Client: The target is an acetyltransferase, an enzyme that transfers acetyl groups. Its sequence and the starting minibinder's are these.
Target: MIGDRSLLFNQVIIQEGTALGMECVVEDRARIGYGCVIGDRTRVVHGAYICDRVTIGADACVAGFVCDATVIGDRATVMGELVHEYTSPHLGWWGVDEEPPVVEADSVVGFGARVVGGVRIGPRSYVAAGAVVTKNVPSEHVVTGVNVHTPIGEWPGKRLSALIEHWTAPRPMR
Starting design: GEERFLVDEVVEFLDRRYGSSPHGRFYLQFLSVDREIAAADSEDESVTREQLATLLGYFLEMVDASER

Predicted structure:
Amino acid sequence: MIGDRSLLFNQVIIQEGTALGMECVVEDRARIGYGCVIGDRTRVVHGAYICDRVTIGADACVAGFVCDATVIGDRATVMGELVHEYTSPHLGWWGVDEEPPVVEADSVVGFGARVVGGVRIGPRSYVAAGAVVTKNVPSEHVVTGVNVHTPIGEWPGKRLSALIEHWTAPRPMR
Amino acid sequence: GEERFLVDEVVEFLDRRYGSSPHGRFYLQFLSVDREIAAADSEDESVTREQLATLLGYFLEMVDASER
């Protein structure tokens, strides 16, 4: 099911059972797996690989690789890779026994960042470019390096603060 | 020692080249934040050559592909 005014660009693959909301954009060569639910006005960036049973909220922007059953909240931006942590060499190829990542609302998973396993990225958090996340991130934190968490309120730079303030401001009504 | 770079000039160039498109503006805001983060321990807001190359590589990969 594809909602009104959604745009599908060239060479897009959308598997059975997936539903897109209204005014979505699925860019060239993006792939969306089986049974996904994607909210209104969400953009699936060119070449993105979204696996099965993924839920993405409204107004999100998703690129890179998103493993099965991942949950991505409203207004989140995912530019990195979200993968399962396979804790056992069990024979199950499907990966259904592993907890998926959860990216809560208004968070950013930055360029080339890697989120591994059933961890939760709390709302309004920023995972810096190239960071590696294998532990839960509290809300309103910056993640750098490997699991280095810093509260956003302790962050001295103005550019991050400006981004977050714009995010949380009420949107103008039309 | 290691060569360090003030990133403002590079960001200004990228803004002139890509700042007129919605994709460019969208990704530039995150590049700007990640540059600030990379330079956080520097008093003069500089980054190393390796940090700069990494950030530019990620940015260009996203923007070039999106602008086709």
How does the starting design sit on the target?

Consultant: In no settled way: the model finds no placement it trusts, so no contact can be named. The binder is a 68-residue chain built mostly of helices. Its poses and its gains or losses in binding are all a model's predictions; none has been observed in an experiment.

Client: The starting design is the first template. Tell me if Phe30 to Trp, in the second helix, with Arg68 to Lys, in the tail, compromises binding.

Consultant: Yes, predicted binding is compromised, and the template stays as it is. Neither version has a trustworthy pose, so contacts can't explain the drop. Both replacements are conservative: one aromatic for another, one positive charge for another.

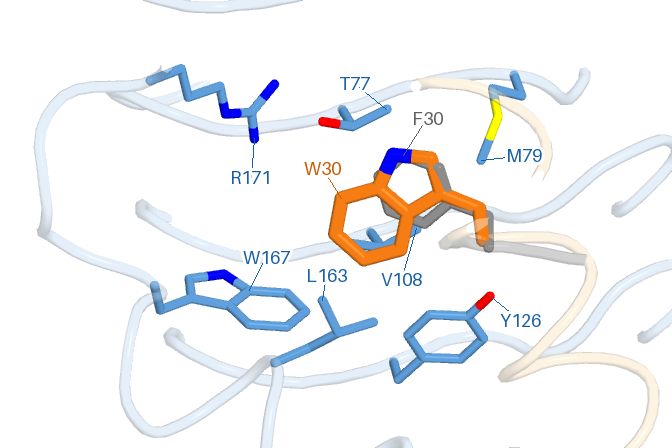
Phe30 to Trp, with the old side chain in gray, the new one in orange and nearby target residues, including Met79, Tyr126 and Leu163, in blue. These views use one predicted model apiece and draw its polar contacts as dashes; the text counts only contacts that most of the models share.

Client: Should Tyr58 to Trp with Ser66 to His, both in the third helix, be considered a gain-of-binding variant?

Consultant: Yes, it is predicted to gain binding, and it becomes the template. A trusted pose now appears, with Trp58 against the target's Phe111, Gly112, Ala129 and Gly130. His66 makes no lasting contact. A broad aromatic plausibly suits this largely nonpolar patch, though the two replacements aren't tested apart.

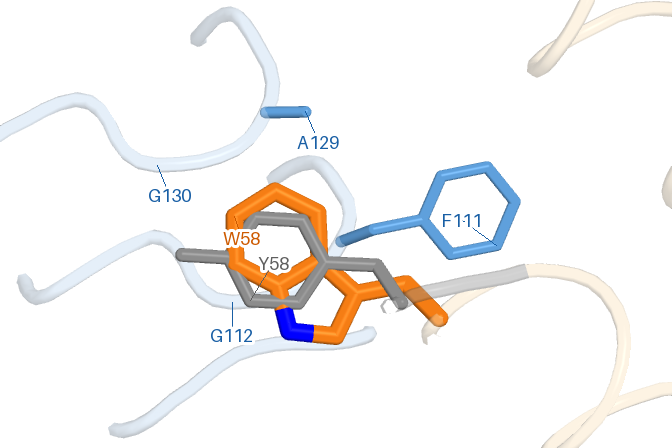
Tyr58 to Trp beside the target's Phe111, Gly112, Ala129 and Gly130.

Client: Weaker or stronger: the binder with Pro22 to Lys and Glu36 to Tyr, both in the second helix?

Consultant: Much weaker, by prediction, so the template is kept. Pro22 has no lasting contact to lose. Glu36 does: its side chain hydrogen-bonds to the target's Trp155 and to the backbone of Lys158, Arg159 and Leu160, and it lies against Gly157 and Arg159. With the pair in place, the pose is lost. Tyr can't supply Glu's negative charge beside Arg159, which may be part of the reason.

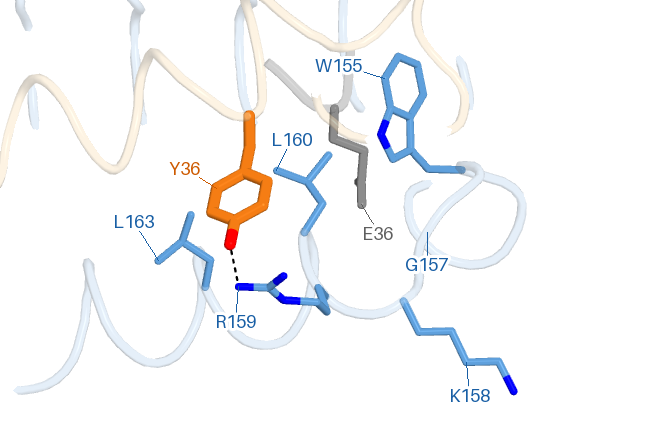
Glu36 to Tyr near the target's Trp155, Gly157, Lys158, Arg159 and Leu160.

Client: Tell me if Tyr27 to Phe, in the second helix, with Met62 to Ile, in the third, compromises binding.

Consultant: It doesn't; it is predicted to strengthen it, and the pair is carried forward. Tyr27 touches the target's Met79; Phe27 touches Cys61 as well. Met62 lies on Val45, Ala63, Met79 and Phe111. Ile62 gives up Val45 but keeps the rest, and its backbone now hydrogen-bonds to His46. Losing Tyr's polar hydroxyl probably suits this greasy pocket.

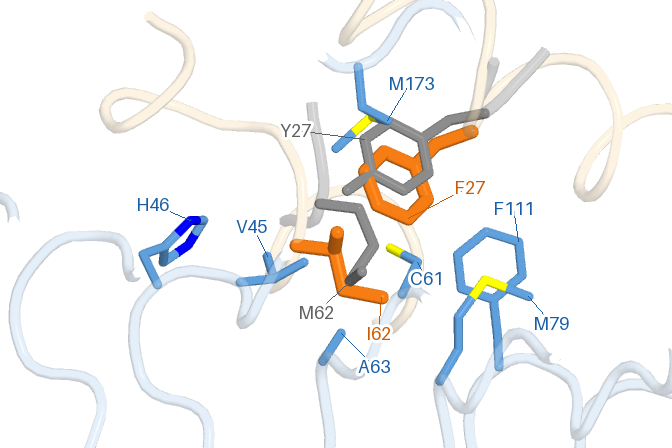
Tyr27 to Phe and Met62 to Ile near the target's Val45, His46, Cys61, Ala63, Met79 and Phe111.

Client: Should Phe26 to Tyr with Leu31 to Asp, both in the second helix, be considered a gain-of-binding variant?

Consultant: No, it is predicted to lose binding heavily, and the template is unchanged. Phe26 rests on the target's Cys61, Thr77 and Arg171, while Leu31 makes only slight contact with Phe111. The variant has no dependable pose. Asp puts a charge near an aromatic ring, a likely handicap, but the two effects can't be separated.

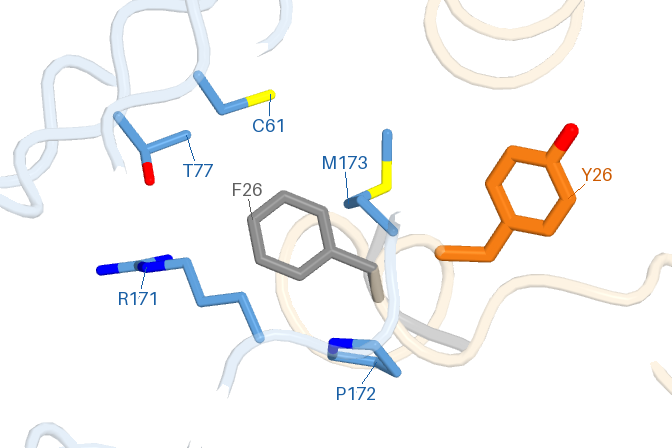
Phe26 to Tyr, laid onto the earlier design's pose, near the target's Cys61, Thr77 and Arg171.

Client: Weaker or stronger: the binder with Gln29 to Tyr in the second helix, and Trp58 to Ile and Ile62 to His in the third?

Consultant: Much weaker, the model expects, and none of the three is kept. In the template, Gln29 touches the target's Leu163, Trp58 covers Phe111, Gly112, Ala129 and Gly130, and Ile62 sits on Ala63, Met79 and Phe111 with its backbone bonded to His46. All of that goes when the pose fails. Polar His in a nonpolar pocket is one plausible cause among three candidates.

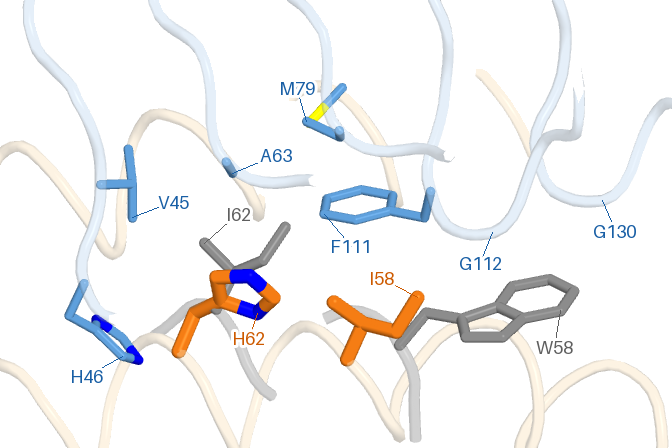
Trp58 to Ile and Ile62 to His, laid onto the earlier design's pose, near the target's His46, Ala63, Met79, Phe111 and Gly112.

Client: Tell me if Leu6 to Pro in the first strand, Val33 to Pro in the second helix and Trp58 to Tyr in the third compromise binding.

Consultant: Yes, predicted binding is severely compromised, and the template stands. Leu6 has no steady contact with the target, but Val33 lies against Tyr126, Arg159, Leu160 and Leu163, and Trp58 holds its usual patch. No reliable pose survives. Proline tends to disrupt helices, so Val33 to Pro is a reasonable suspect, though not an isolated one.

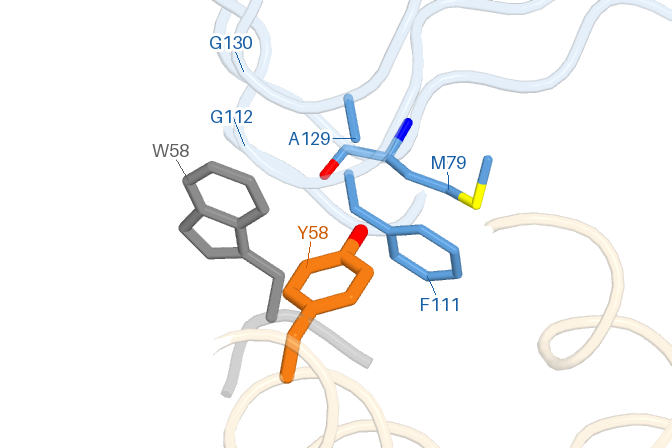
Trp58 to Tyr, laid onto the earlier design's pose, near the target's Phe111, Gly112, Ala129 and Gly130.

Client: Should Ser32 to Gln with Glu36 to Trp, both in the second helix, be considered a gain-of-binding variant?

Consultant: No, a large loss of binding is predicted, so the template remains. Ser32 hydrogen-bonds to the target's Arg159, and Glu36 has its network around Trp155 and Lys158 to Leu160. The variant has no credible pose. As with Tyr, Trp at position 36 lacks the negative charge that Glu offers Arg159, which may matter here.

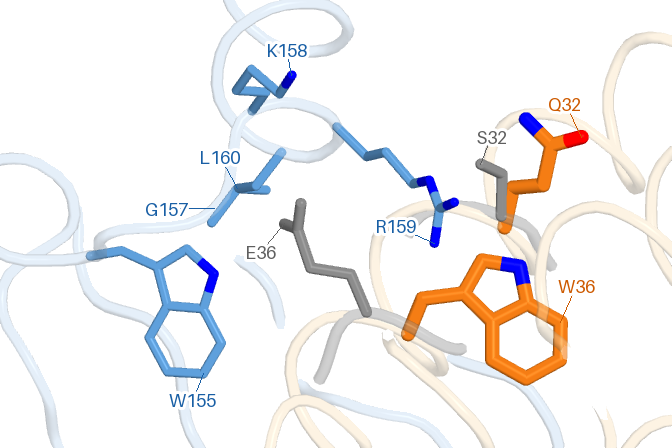
Ser32 to Gln and Glu36 to Trp, laid onto the earlier design's pose, near the target's Trp155, Gly157, Lys158, Arg159 and Leu160.

Client: Weaker or stronger: the binder with Arg35 to Glu in the second helix, and Trp58 to Tyr and His66 to Leu in the third?

Consultant: Stronger, by prediction, and all three enter the template. Arg35 sits close to the target's Arg159, like charge near like; Glu35 removes that clash and makes no lasting contact itself. Tyr58 keeps Phe111, Gly112 and Ala129 but drops Gly130, and Leu66 reaches His46. Elsewhere, Asp8 forms a salt bridge with Arg159, while Phe30 loses Tyr126, Ser32 its bond to Arg159 and Glu61 its backbone bond to His46. Relief of the charge clash is the likeliest benefit.

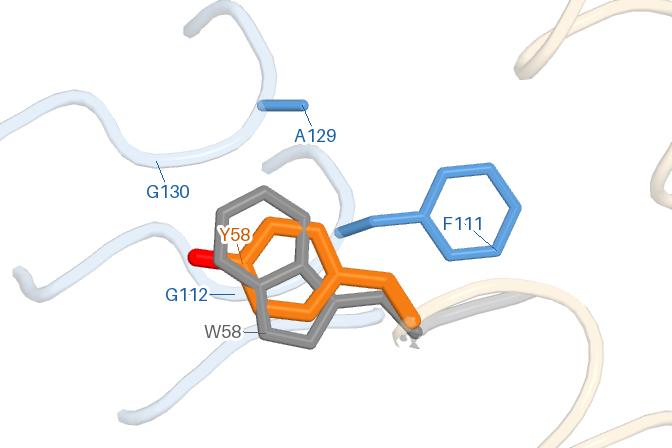
Trp58 to Tyr near the target's Phe111, Gly112, Ala129 and Gly130.

Client: Tell me if Glu45 to Arg, in a loop, with Tyr58 to Trp, Ile62 to Leu and Leu66 to His, all in the third helix, compromises binding.

Consultant: It doesn't; binding is predicted to improve, and this is the new template. Trp58 regains the target's Gly130. Ile62 touches only Phe111 in this template, whereas Leu62 adds Ala63 and Met79 and a backbone bond to His46. His66 gives up Leu66's contact with His46, and position 45 touches nothing steadily either way. Glu61's backbone bond to His46 returns, and His23 and Phe27 reach Met173. The larger nonpolar contact probably helps, but no one replacement can take the credit.

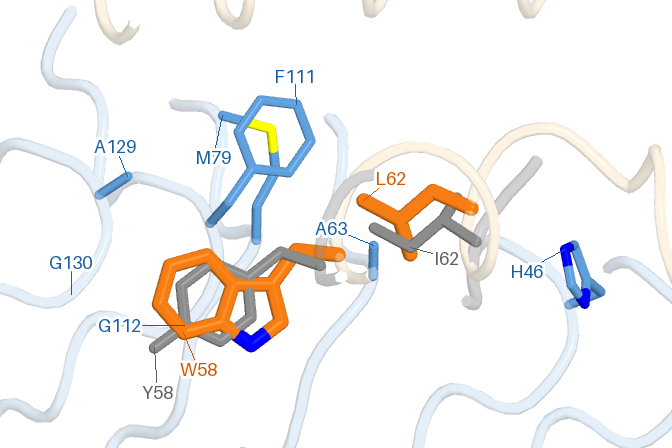
Tyr58 to Trp and Ile62 to Leu near the target's His46, Ala63, Met79, Phe111 and Gly130.

Client: Should Ser21 to Asp, in a loop, with Pro22 to Ala, at the second helix, be considered a gain-of-binding variant?

Consultant: No, it is predicted to lose binding by a wide margin, and the template holds. Ser21 has no lasting contact, and Pro22 only touches the target's Arg174. The pose disappears, yet so few contacts don't account for so large a drop.

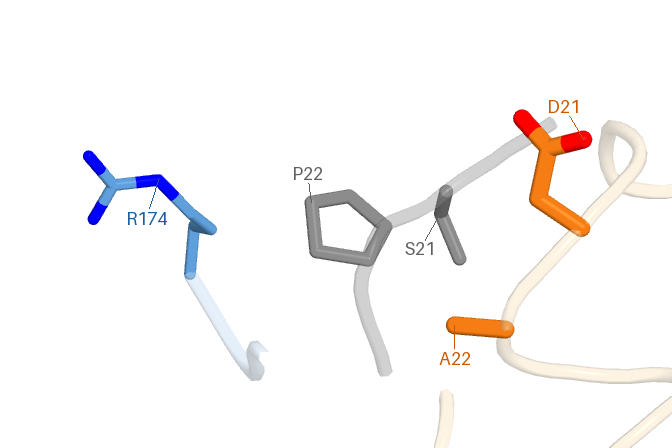
Ser21 to Asp and Pro22 to Ala, laid onto the earlier design's pose, near the target's Arg174.

Client: Weaker or stronger: the binder with Phe27 to Trp and Val33 to Leu, both in the second helix?

Consultant: Much weaker, in the model's estimate, so neither is adopted. Trp27 still meets the target's Val45, Cys61 and Met79 but loses Phe111 and Met173. Leu33 keeps all of Val33's contacts: Tyr126, Arg159, Leu160 and Leu163. Val11, Phe26 and Phe30 each lose a contact too. Extra bulk may disturb a close fit, though the pair leaves open which residue is at fault.

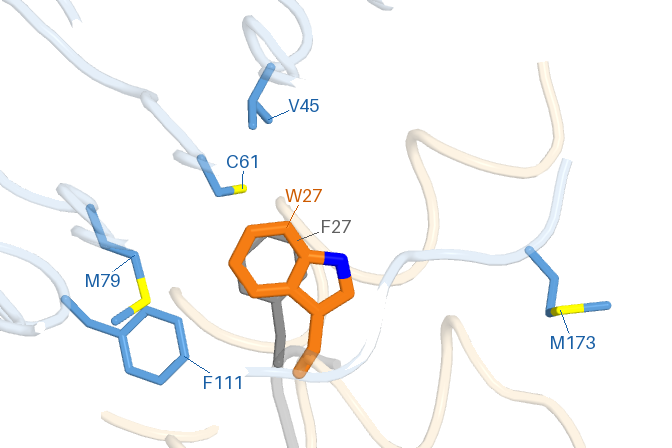
Phe27 to Trp near the target's Val45, Cys61, Met79, Phe111 and Met173.

Client: Tell me if Phe26 to Leu and Ile37 to Phe in the second helix, with Leu62 to His and Asp64 to Arg in the third, compromise binding.

Consultant: Yes, binding is predicted to be badly compromised, and the template is retained. Three of these positions carry real contact: Phe26 with the target's Cys61, Thr77 and Met173; Ile37 with Tyr126, Ala128 and Trp155; Leu62 with Ala63, Met79 and Phe111. Asp64 only grazes His46. The variant has no firm pose. Polar His in place of Leu62 is a plausible contributor, but four changes blur the cause.

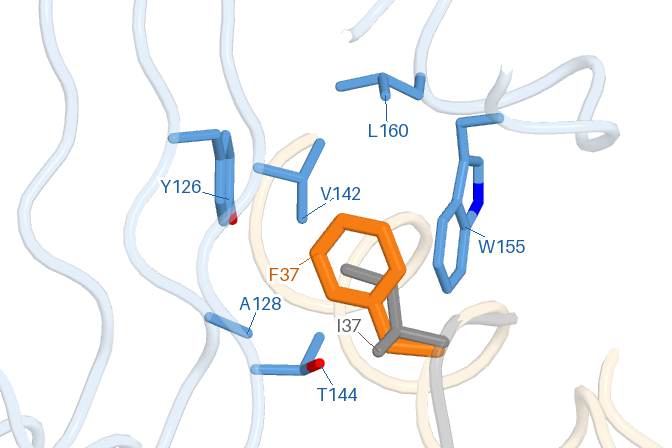
Ile37 to Phe near the target's Tyr126, Ala128, Trp155 and Leu160.

Client: Should Ser32 to Asp with Asp34 to Trp, both in the second helix, be considered a gain-of-binding variant?

Consultant: No, a steep loss is predicted, and the template is untouched. Ser32 has only marginal contact with the target's Arg159 here. Asp34 does far more: its side chain hydrogen-bonds to Tyr126 and to the backbone of Ala129, and it lies on both residues. The pose is lost with the pair. Trp is bulky and can't replace Asp's charged, hydrogen-bonding group, a likely part of the problem.

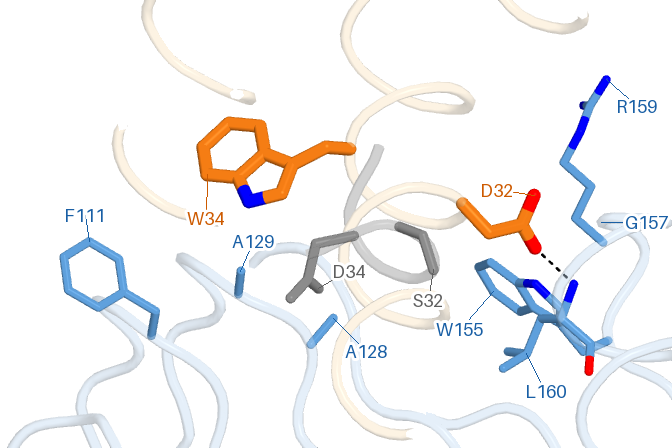
Ser32 to Asp and Asp34 to Trp near the target's Ala128, Ala129, Trp155 and Arg159.

Client: Weaker or stronger: the binder with Phe13 to Ala in the first helix, and Ser32 to Ala and Ala40 to Pro in the second?

Consultant: Weaker, by prediction, so the template continues. Phe13 touches nothing steadily before or after. Ala32 rests more firmly on the target's Arg159 than Ser32 does, but Pro40 loses Ala40's contact with Trp155, and His23, Phe26 and Phe27 all lose Met173. Proline's poor fit within a helix may be to blame, though that isn't isolated.

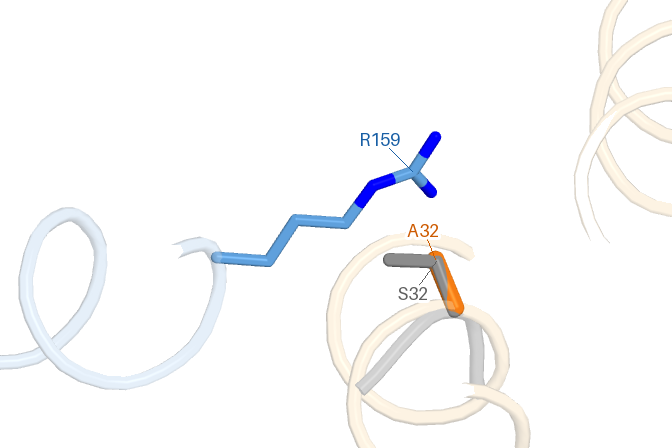
Ser32 to Ala beside the target's Arg159.

Client: Tell me if Gln29 to Arg, in the second helix, with Glu61 to Trp, in the third, compromises binding.

Consultant: Yes, strongly, according to the prediction, and the template is kept. Yet the contacts hardly explain it. Arg29 still touches the target's Leu163, and Trp61 keeps the backbone bond to His46 while also lying against it. His66 even gains Glu27. The only listed loss is Phe59's contact with Phe111.

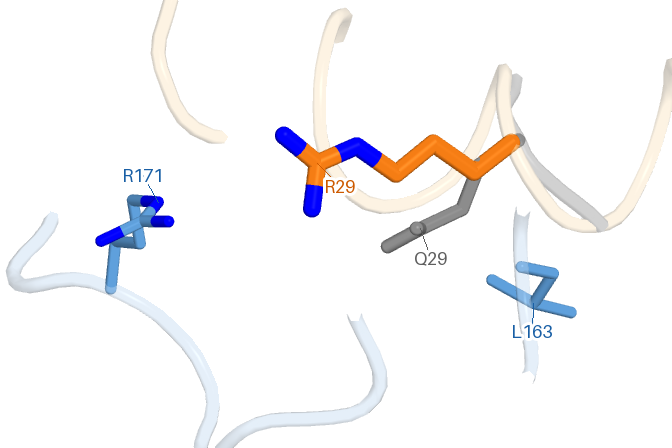
Gln29 to Arg near the target's Leu163 and Arg171.

Client: Should Phe26 to Ser with Ile37 to Val, both in the second helix, be considered a gain-of-binding variant?

Consultant: No, it is predicted to lose binding heavily, and the template stays. Phe26 covers the target's Cys61, Thr77 and Met173, and Ile37 covers Tyr126, Ala128 and Trp155. No believable pose remains. Ser is small and polar where Phe fills nonpolar space, a probable weakness, while Val is merely a trimmed Ile.

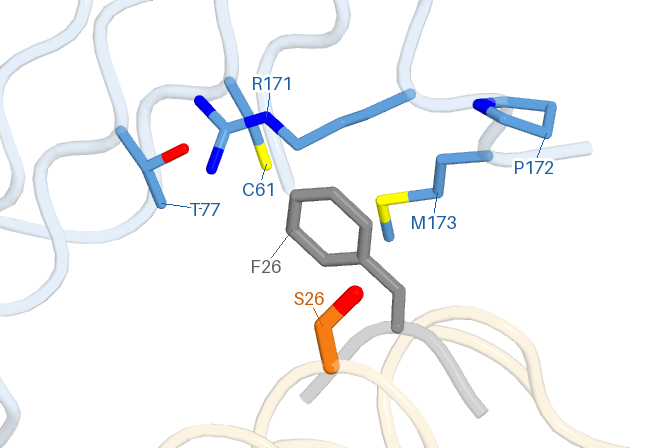
Phe26 to Ser, laid onto the earlier design's pose, near the target's Cys61, Thr77 and Met173.

Client: Weaker or stronger: the binder with Arg25 to Leu, Ser32 to Ala and Glu35 to Leu, all in the second helix?

Consultant: Stronger, the model predicts, and all three are carried forward. Ala32 settles on the target's Arg159, which Ser32 only brushes. Positions 25 and 35 make no lasting contact before or after, and Phe27 loses Met173. Small, nonpolar Ala may fit better beside Arg159, but the contacts explain the gain only partly.

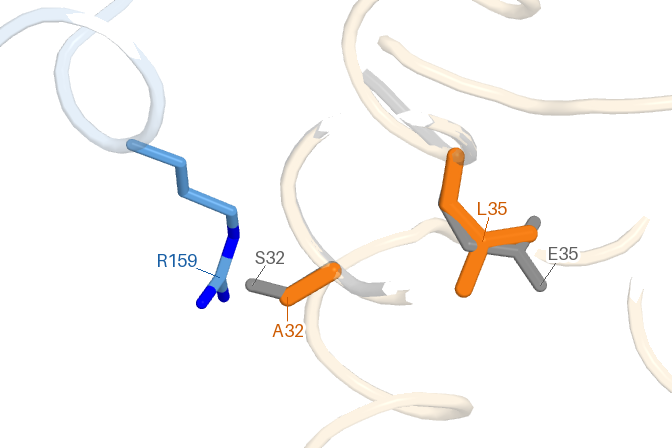
Ser32 to Ala and Glu35 to Leu near the target's Arg159.

Client: Which design stands as the overall best?

Consultant: That last one, predicted to bind far better than the starting design, with a pose the model trusts.
Final design: GEERFLVDEVVEFLDRRYGSSPHGLFFLQFLAVDLEIAAADSEDRSVTREQLATLLGWFLELVDAHER

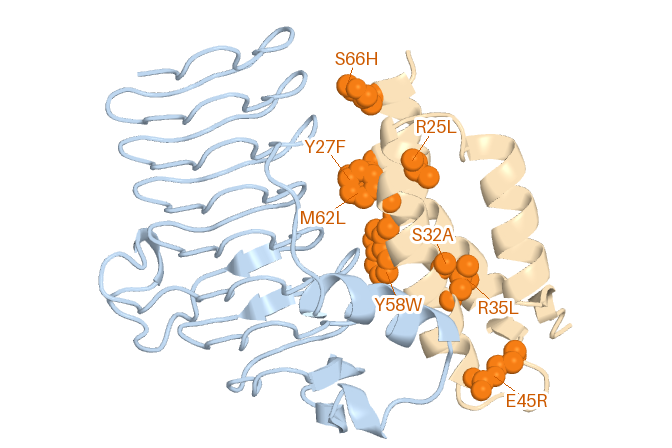
The whole final complex, target in pale blue and binder in pale orange, with side chains that differ from the start as orange spheres.

Client: What does this target want from a binder?

Consultant: The predictions favor a nonpolar second helix with a few well-placed acids. Phe26, Phe27 and Phe30 fill the pocket around the target's Cys61, Thr77, Met79 and Phe111. Tyr, Leu and Ser at 26, and Trp at 27, all fare worse, though always alongside other changes. Val33 and Ile37 cover Tyr126, Leu160 and Trp155.

Acids matter at two places: Asp34 for Tyr126 and Ala129, and Glu36 for the stretch from Trp155 to Leu160. Aromatic substitutes at either accompany heavy predicted losses.

On the third helix, position 58 favors a broad aromatic over Phe111 and its neighbors. Trp is in the final design, and Tyr also appears in one improved design. Position 62 favors Leu or Ile; His fails there twice, each time in company.

What to avoid, tentatively: a positive charge at 35 facing Arg159, proline inside the second helix, and polar groups in the nonpolar pocket. Small Ala at 32 appears in both a weaker and a stronger design, so its value depends on what accompanies it.